Scientist: The target is ribulose-phosphate 3-epimerase from the Terrabacteria group, possibly just one domain of it.

Target: MFQPVKIAPSILSADFMNLQRDIEAIQAAGAGYVHVDVMDGHFVPNLTMGVPVVKQLKKITDMPLDVHLMISNPLEQLPWFLEAGADIVTVHAEAAAGYQLERAVEMIHAAGAKAAASVKPHTPVEVLAPVMAQLDMVLIMSVEPGFSGQ

Starting binder, a 66-residue minibinder: KRATIVVVDKDGRELIDEVEFEFENVPEMIELLRLIADTLENGTLEDVRQAVRAFVKNSKITLLSN

Backbone model:
Amino acid sequence: MFQPVKIAPSILSADFMNLQRDIEAIQAAGAGYVHVDVMDGHFVPNLTMGVPVVKQLKKITDMPLDVHLMISNPLEQLPWFLEAGADIVTVHAEAAAGYQLERAVEMIHAAGAKAAASVKPHTPVEVLAPVMAQLDMVLIMSVEPGFSGQ
Amino acid sequence: KRATIVVVDKDGRELIDEVEFEFENVPEMIELLRLIADTLENGTLEDVRQAVRAFVKNSKITLLSN
Repeated sequence: MFQPVKIAPSILSADFMNLQRDIEAIQAAGAGYVHVDVMDGHFVPNLTMGVPVVKQLKKITDMPLDVHLMISNPLEQLPWFLEAGADIVTVHAEAAAGYQLERAVEMIHAAGAKAAASVKPHTPVEVLAPVMAQLDMVLIMSVEPGFSGQ
Repeated sequence: KRATIVVVDKDGRELIDEVEFEFENVPEMIELLRLIADTLENGTLEDVRQAVRAFVKNSKITLLSN
């Protein structure tokens, strides 16, 4: 029931100099998604990757691209990632004040992608209530966004 | 209404579980999300699975198989 059904390894763990090899390996191992953690150094204390990587990933794999936006201005950047080919986009409620989360979900759906939301561990899940009926996915994390284990 | 809940490991590197739910009531679904989040903080994945099964059995939420 909560047994692993799909594997969505983050490409933060990949060898960036051999990313296509690593993507092919996770697909062969039964992964259902490619998880792309986008961090801007402002929303979380790390800086990772963005649109050029997503565009190239879209060319080399048919696996769905699950893009997790850990950025401070998601409404501004959403069109960039949707055009790059993101199949699922996760926006953090903490970065989308007021009606911005609702608008982000609308933008994602208008582009034909699946909309997801997440919260940092200390943010109550109740902030998702206004969009819960429209979300395709909710990302529950057991660790603060932006951490990568050694 | 349908939503998929994705649980990732403590390092954020791998999908631990992906489960789809069908629900009618947003407050009830929010309560389930809180249960999952609270249980993950202080428990194991098996604790989460047991808690979710008990919650769903006494709710209008339907657990959909993948």

Where is the site?

Colleague: It centers on the target's strand from M137 to M141 and the neighboring helical stretch from V125 to A133. The binder's first strand pairs with that strand, and its first helix lies alongside. All structures and binding changes here are computed, not measured.

Scientist: In the opening round, would the binder bind better or worse after R2->N, I5->N, D11->E and L33->V?

Colleague: Far worse, the predictions say. L33, on the binder's first helix, rests against the target's V125 and V138, while the other three make only glancing contact. The variant has no reliable placement. Shorter valine may underfill that hydrophobic patch, but any of the substitutions could contribute.

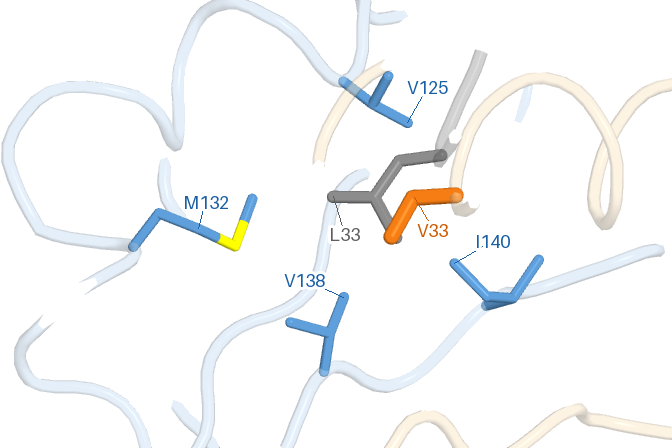
L33->V near the target's V125, M132, V138 and I140, with the old side chain gray, the new one orange and target residues blue. Here and below, any dashes link polar atoms that lie close in one sampled model; a bond that most other predictions lack is treated as absent in the text.

Scientist: If D17->R and L33->Q were made, would binding suffer?

Colleague: Yes, predicted binding suffers badly, and no dependable pose emerges. The binder's second strand reverses charge at D17, which lay against the target's F2, and position 33 brings a polar amide to a greasy surface. Either could be responsible.

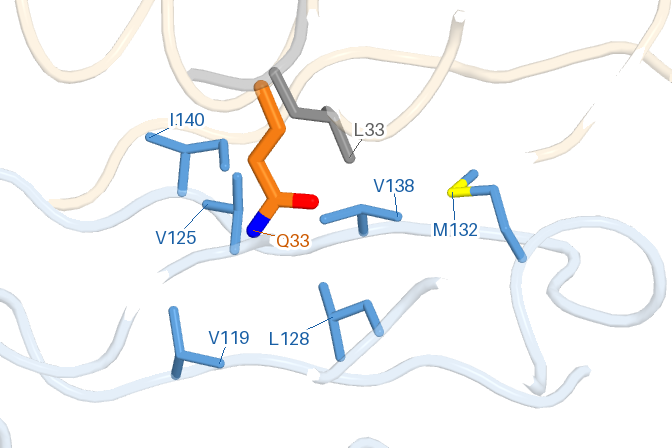
L33->Q laid onto the earlier design's pose, with the target's V125, L128, M132, V138 and I140.

Scientist: If we make K1->V, D17->E, L33->Y and L63->D, do we lose affinity?

Colleague: Yes, predicted affinity falls sharply. In the parent sequence, our best so far, these residues touch the target's A133, F2, the V125 and V138 patch, and M1, respectively. The variant's position is uncertain. Tyrosine may be too bulky at 33, though the effects can't be separated.

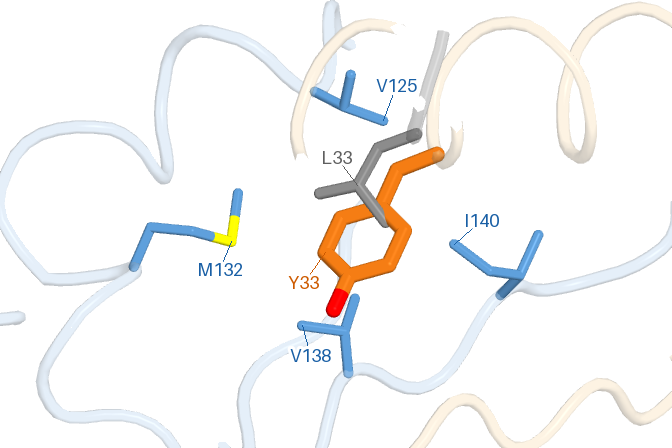
L33->Y with the target's V125, M132, V138 and I140.

Scientist: Do R13->A, E14->Q, L15->M and I36->L make a better or a worse binder?

Colleague: A worse one, as modelled. On the binder's second strand, position 13 loses its hydrogen bond to the target's G149 backbone, and 15 leaves the target's K6. On the helix, 36 comes off the target's I140. Binder Q14 gains contact with the target's S10 and H35, but the losses seem to outweigh the gains.

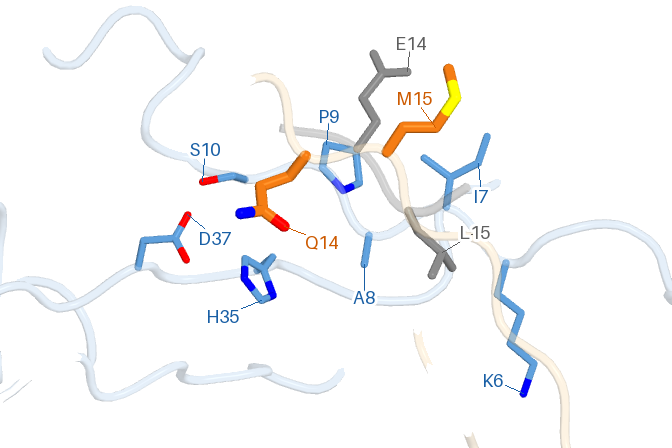
E14->Q and L15->M with the target's K6, A8, P9, S10 and H35.

Scientist: I only have budget for variants that improve binding. Does R34->F qualify?

Colleague: It doesn't; predicted binding goes down. R34, on the binder's first helix, forms a salt bridge with the target's E126. Phenylalanine leans on the target's V125 instead, which apparently doesn't make up for the lost charge pair.

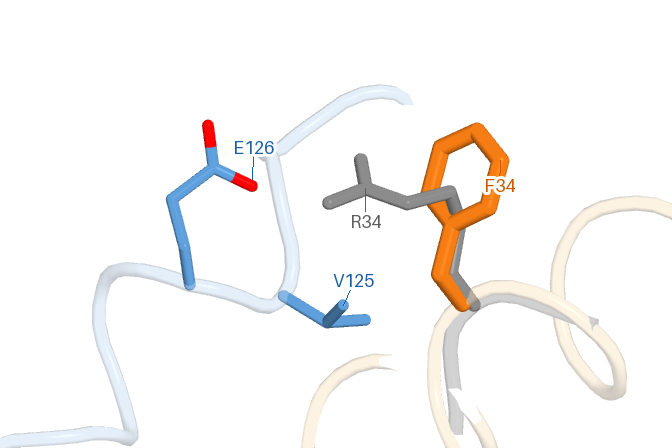
R34->F with the target's V125 and E126.

Scientist: Is D11->E alone likely to hurt the interaction?

Colleague: No, it probably stays the same in the predictions. This binder loop residue only grazes the target's V143, S148 and G149, and glutamate keeps the charge while making no lasting contact. That suggests it wasn't the main problem in the opening round.

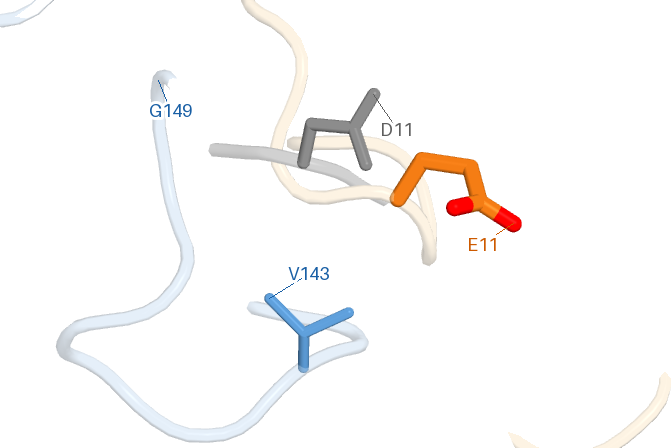
D11->E with the target's V143 and G149.

Scientist: Would the binder bind better or worse after V26->I?

Colleague: Worse, going by the model. Both side chains sit on the binder's first helix against the target's A129 and M132, so the contacts don't explain it. Perhaps the extra carbon crowds a snug fit.

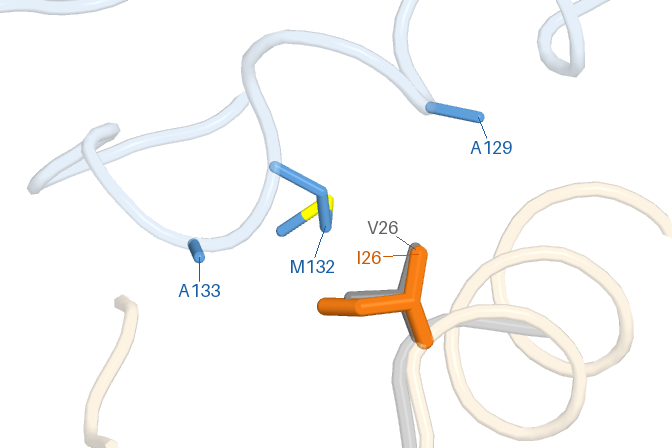
V26->I with the target's A129, M132 and A133.

Scientist: If V6->T, V19->I, V48->L and R49->I were made, would binding suffer?

Colleague: Yes, it is expected to. On the binder's first strand, T6 keeps the backbone hydrogen bonds to the target's V138 and I140 and still touches L139, but loses M137. Binder positions 19 and 49 stay against the target's F2, 48 now brushes it, and binder L63 leaves the target's M1. A hydroxyl among hydrophobic neighbors is a plausible cost, though it isn't isolated.

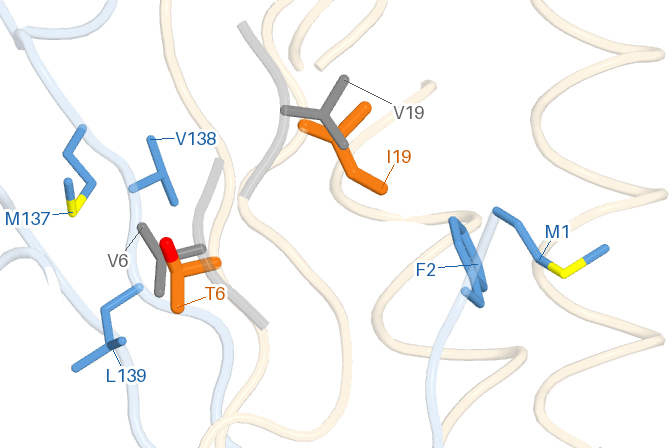
V6->T and V19->I with the target's M1, F2, M137, V138 and L139.

Scientist: If we make I30->R, do we lose affinity?

Colleague: Yes, computed affinity falls. I30, on the binder's first helix, nestles among the target's E126, L128, A129 and M132. With arginine, the model can't place the binder with confidence. Despite the nearby glutamate, this spot seems to suit a compact hydrophobic side chain.

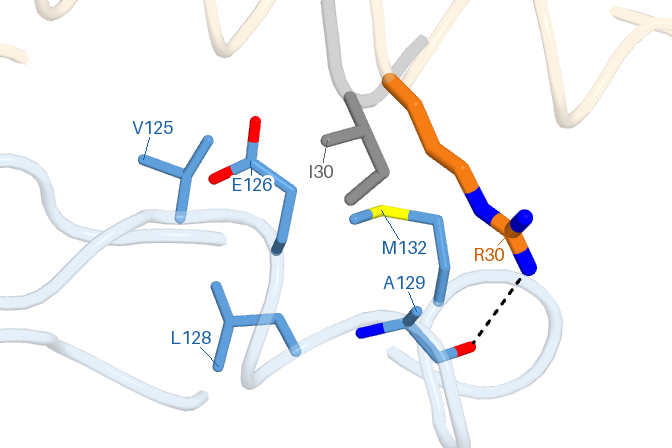
I30->R with the target's V125, E126, L128, A129 and M132.

Scientist: Do F23->L and L33->K give a better or a worse binder?

Colleague: A much worse one in the prediction, with no trustworthy pose. The binder's loop loses the ring that lay on the target's M132, and lysine brings charge toward the target's V125 and V138. Burying that charge would be costly, though both substitutions may matter.

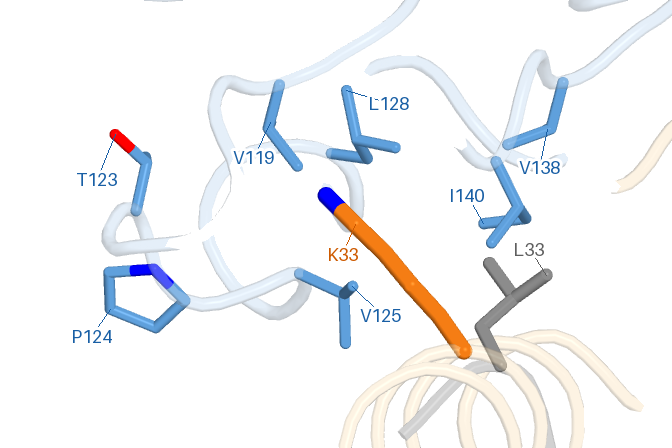
L33->K laid onto the earlier design's pose, with the target's V125, L128, V138 and I140.

Scientist: Does M29->Y qualify as an improvement?

Colleague: It doesn't; modelled binding goes down. Tyrosine keeps this helix position on the target's M132, and binder L33 now reaches that residue too. But binder F23 loses it, and binder V26 leaves the target's A129. The rigid ring may displace neighbors that flexible methionine accommodates.

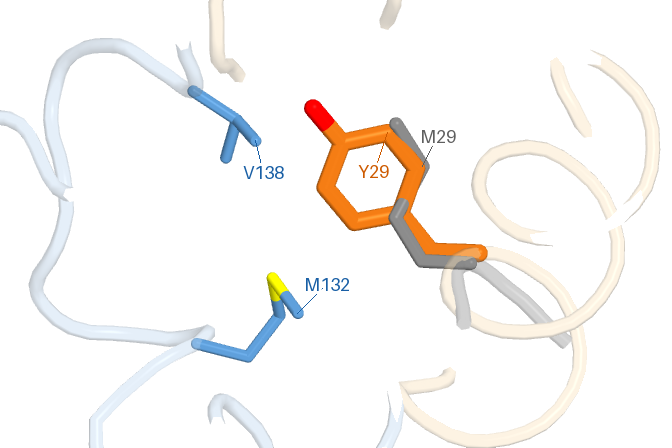
M29->Y with the target's M132 and V138.

Scientist: Is K1->M likely to hurt the interaction?

Colleague: No, it is predicted to help. The binder's first residue still lies on the target's A133, and binder I5 now packs against the target's V138. An uncharged side chain may suit that small nonpolar surface and let the strand settle. This variant becomes the parent sequence.

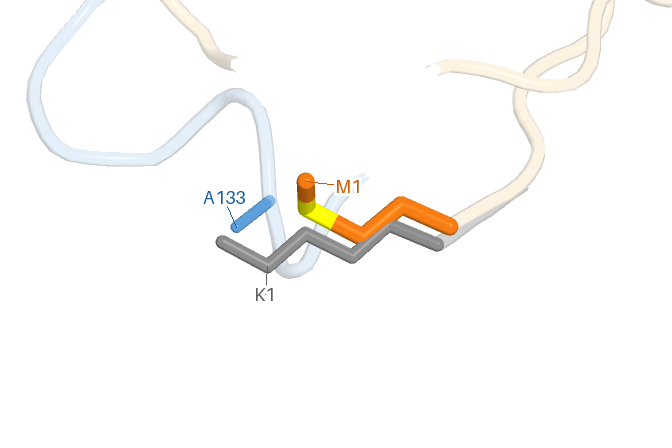
K1->M with the target's A133.

Scientist: Would the binder bind better or worse after R13->D and F21->Y?

Colleague: Better, the model suggests. Both are on the binder's second strand. In this parent, R13 only skims the target's D37, whereas D13 makes a backbone-to-backbone hydrogen bond with the target's S10. Position 21 grazes the target's F2 either way, and binder V26 gains the target's A133. The new bond may help, but it doesn't use the aspartate side chain, and neither substitution is tested alone. Both carry forward.

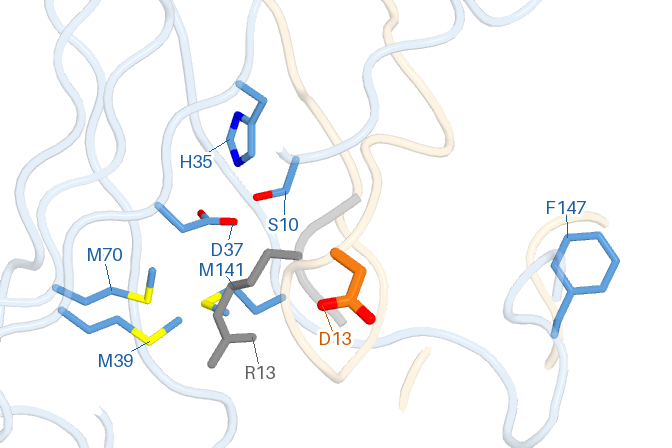
R13->D with the target's S10, H35, D37 and M39.

Scientist: If A3->V were made, would binding suffer?

Colleague: No, predicted binding holds steady. Valine turns light contact on the binder's first strand into packing against the target's M132, L135 and M137. However, binder T4 loses the target's M137 and binder V26 loses its A133, so gains and losses may cancel. The parent sequence stays.

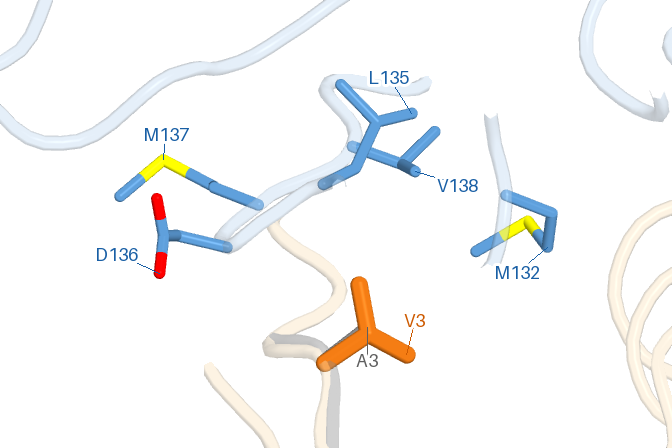
A3->V with the target's M132, L135, D136, M137 and V138.

Scientist: If we make L33->D, do we lose affinity?

Colleague: Yes, predicted affinity drops steeply, and the pose becomes unreliable. A short, charged side chain replaces the leucine that covered the target's V125 and V138. Here position 33 changes alone, which supports the inference that it contributed to the earlier large losses.

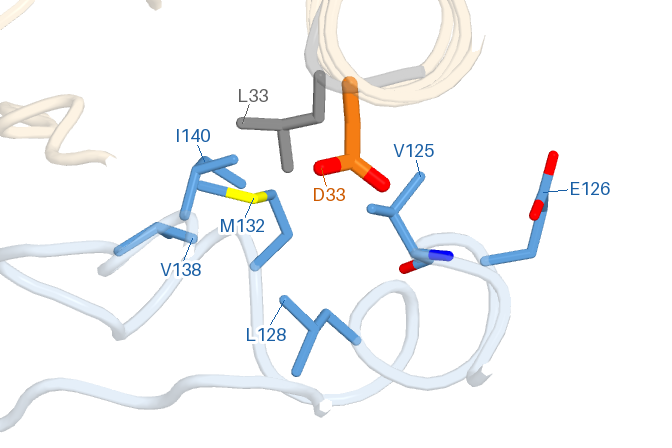
L33->D laid onto the earlier design's pose, with the target's V125, E126, M132, V138 and I140.

Scientist: Do A3->V, T4->I, F23->E and E31->Q make a better or a worse binder?

Colleague: A better one, as computed, and all four are kept. Binder V3 packs against the target's M132, D136 and M137. Binder I4 retains the backbone bonds to the target's D136 and V138, and offers M137 a fully nonpolar side chain. Position 23 moves from the target's M132 to A133, while 31 stays out of contact.

The pose also shifts. Binder Y21 now hydrogen-bonds to the target's M132 backbone, binder K10 to its S142, and binder V6 gains its L139. Binder I5, L15 and E18 lose contacts with the target's V138, A8 and Y33, respectively. Since A3->V alone changed little, the gain probably needs at least one of the others.

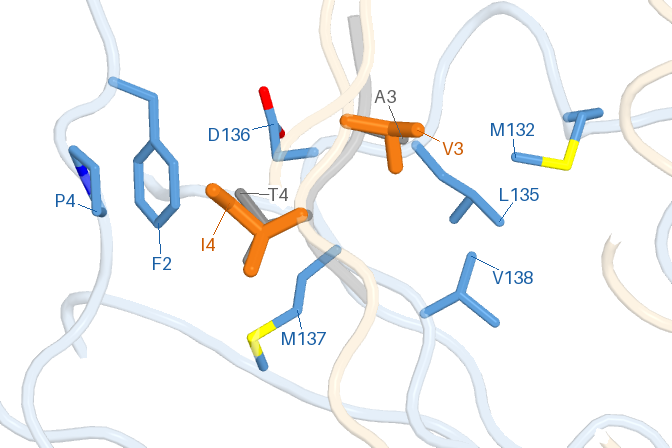
T4->I and A3->V with the target's M132, L135, D136, M137 and V138.

Scientist: Which design is best overall?

Colleague: That last one, predicted to bind far better than the start, with a confidently modelled interface. It carries K1->M, A3->V, T4->I, R13->D, F21->Y, F23->E and E31->Q.

Final binder: MRVIIVVVDKDGDELIDEVEYEEENVPEMIQLLRLIADTLENGTLEDVRQAVRAFVKNSKITLLSN

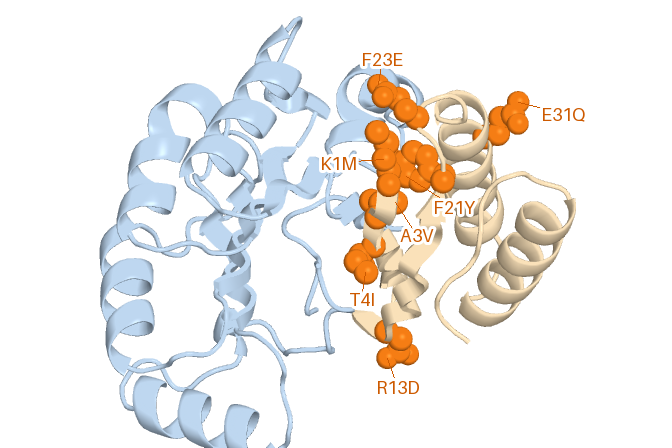
The whole final complex, with the target pale blue, the binder pale orange and side chains that differ from the start as orange spheres.

Scientist: So what does this target want from a binder?

Colleague: The predictions favor an edge strand whose positions 4, 6 and 8 pair backbones with the target's D136, V138, I140 and S142. Nonpolar side chains at binder positions 1, 3, 4 and 6 cover the target's A133, M132, M137 and L139, though only the gain at 1 is isolated.

On the binder's helix, they favor leucine at 33 above all, with V26, M29, I30 and I36 completing the hydrophobic face over the target's V125, A129, M132, V138 and I140. Binder R34 supplies a positive partner for the target's E126. Avoid charge at 30 or 33, extra bulk at 26 or 29, and trading that salt bridge for an aromatic ring.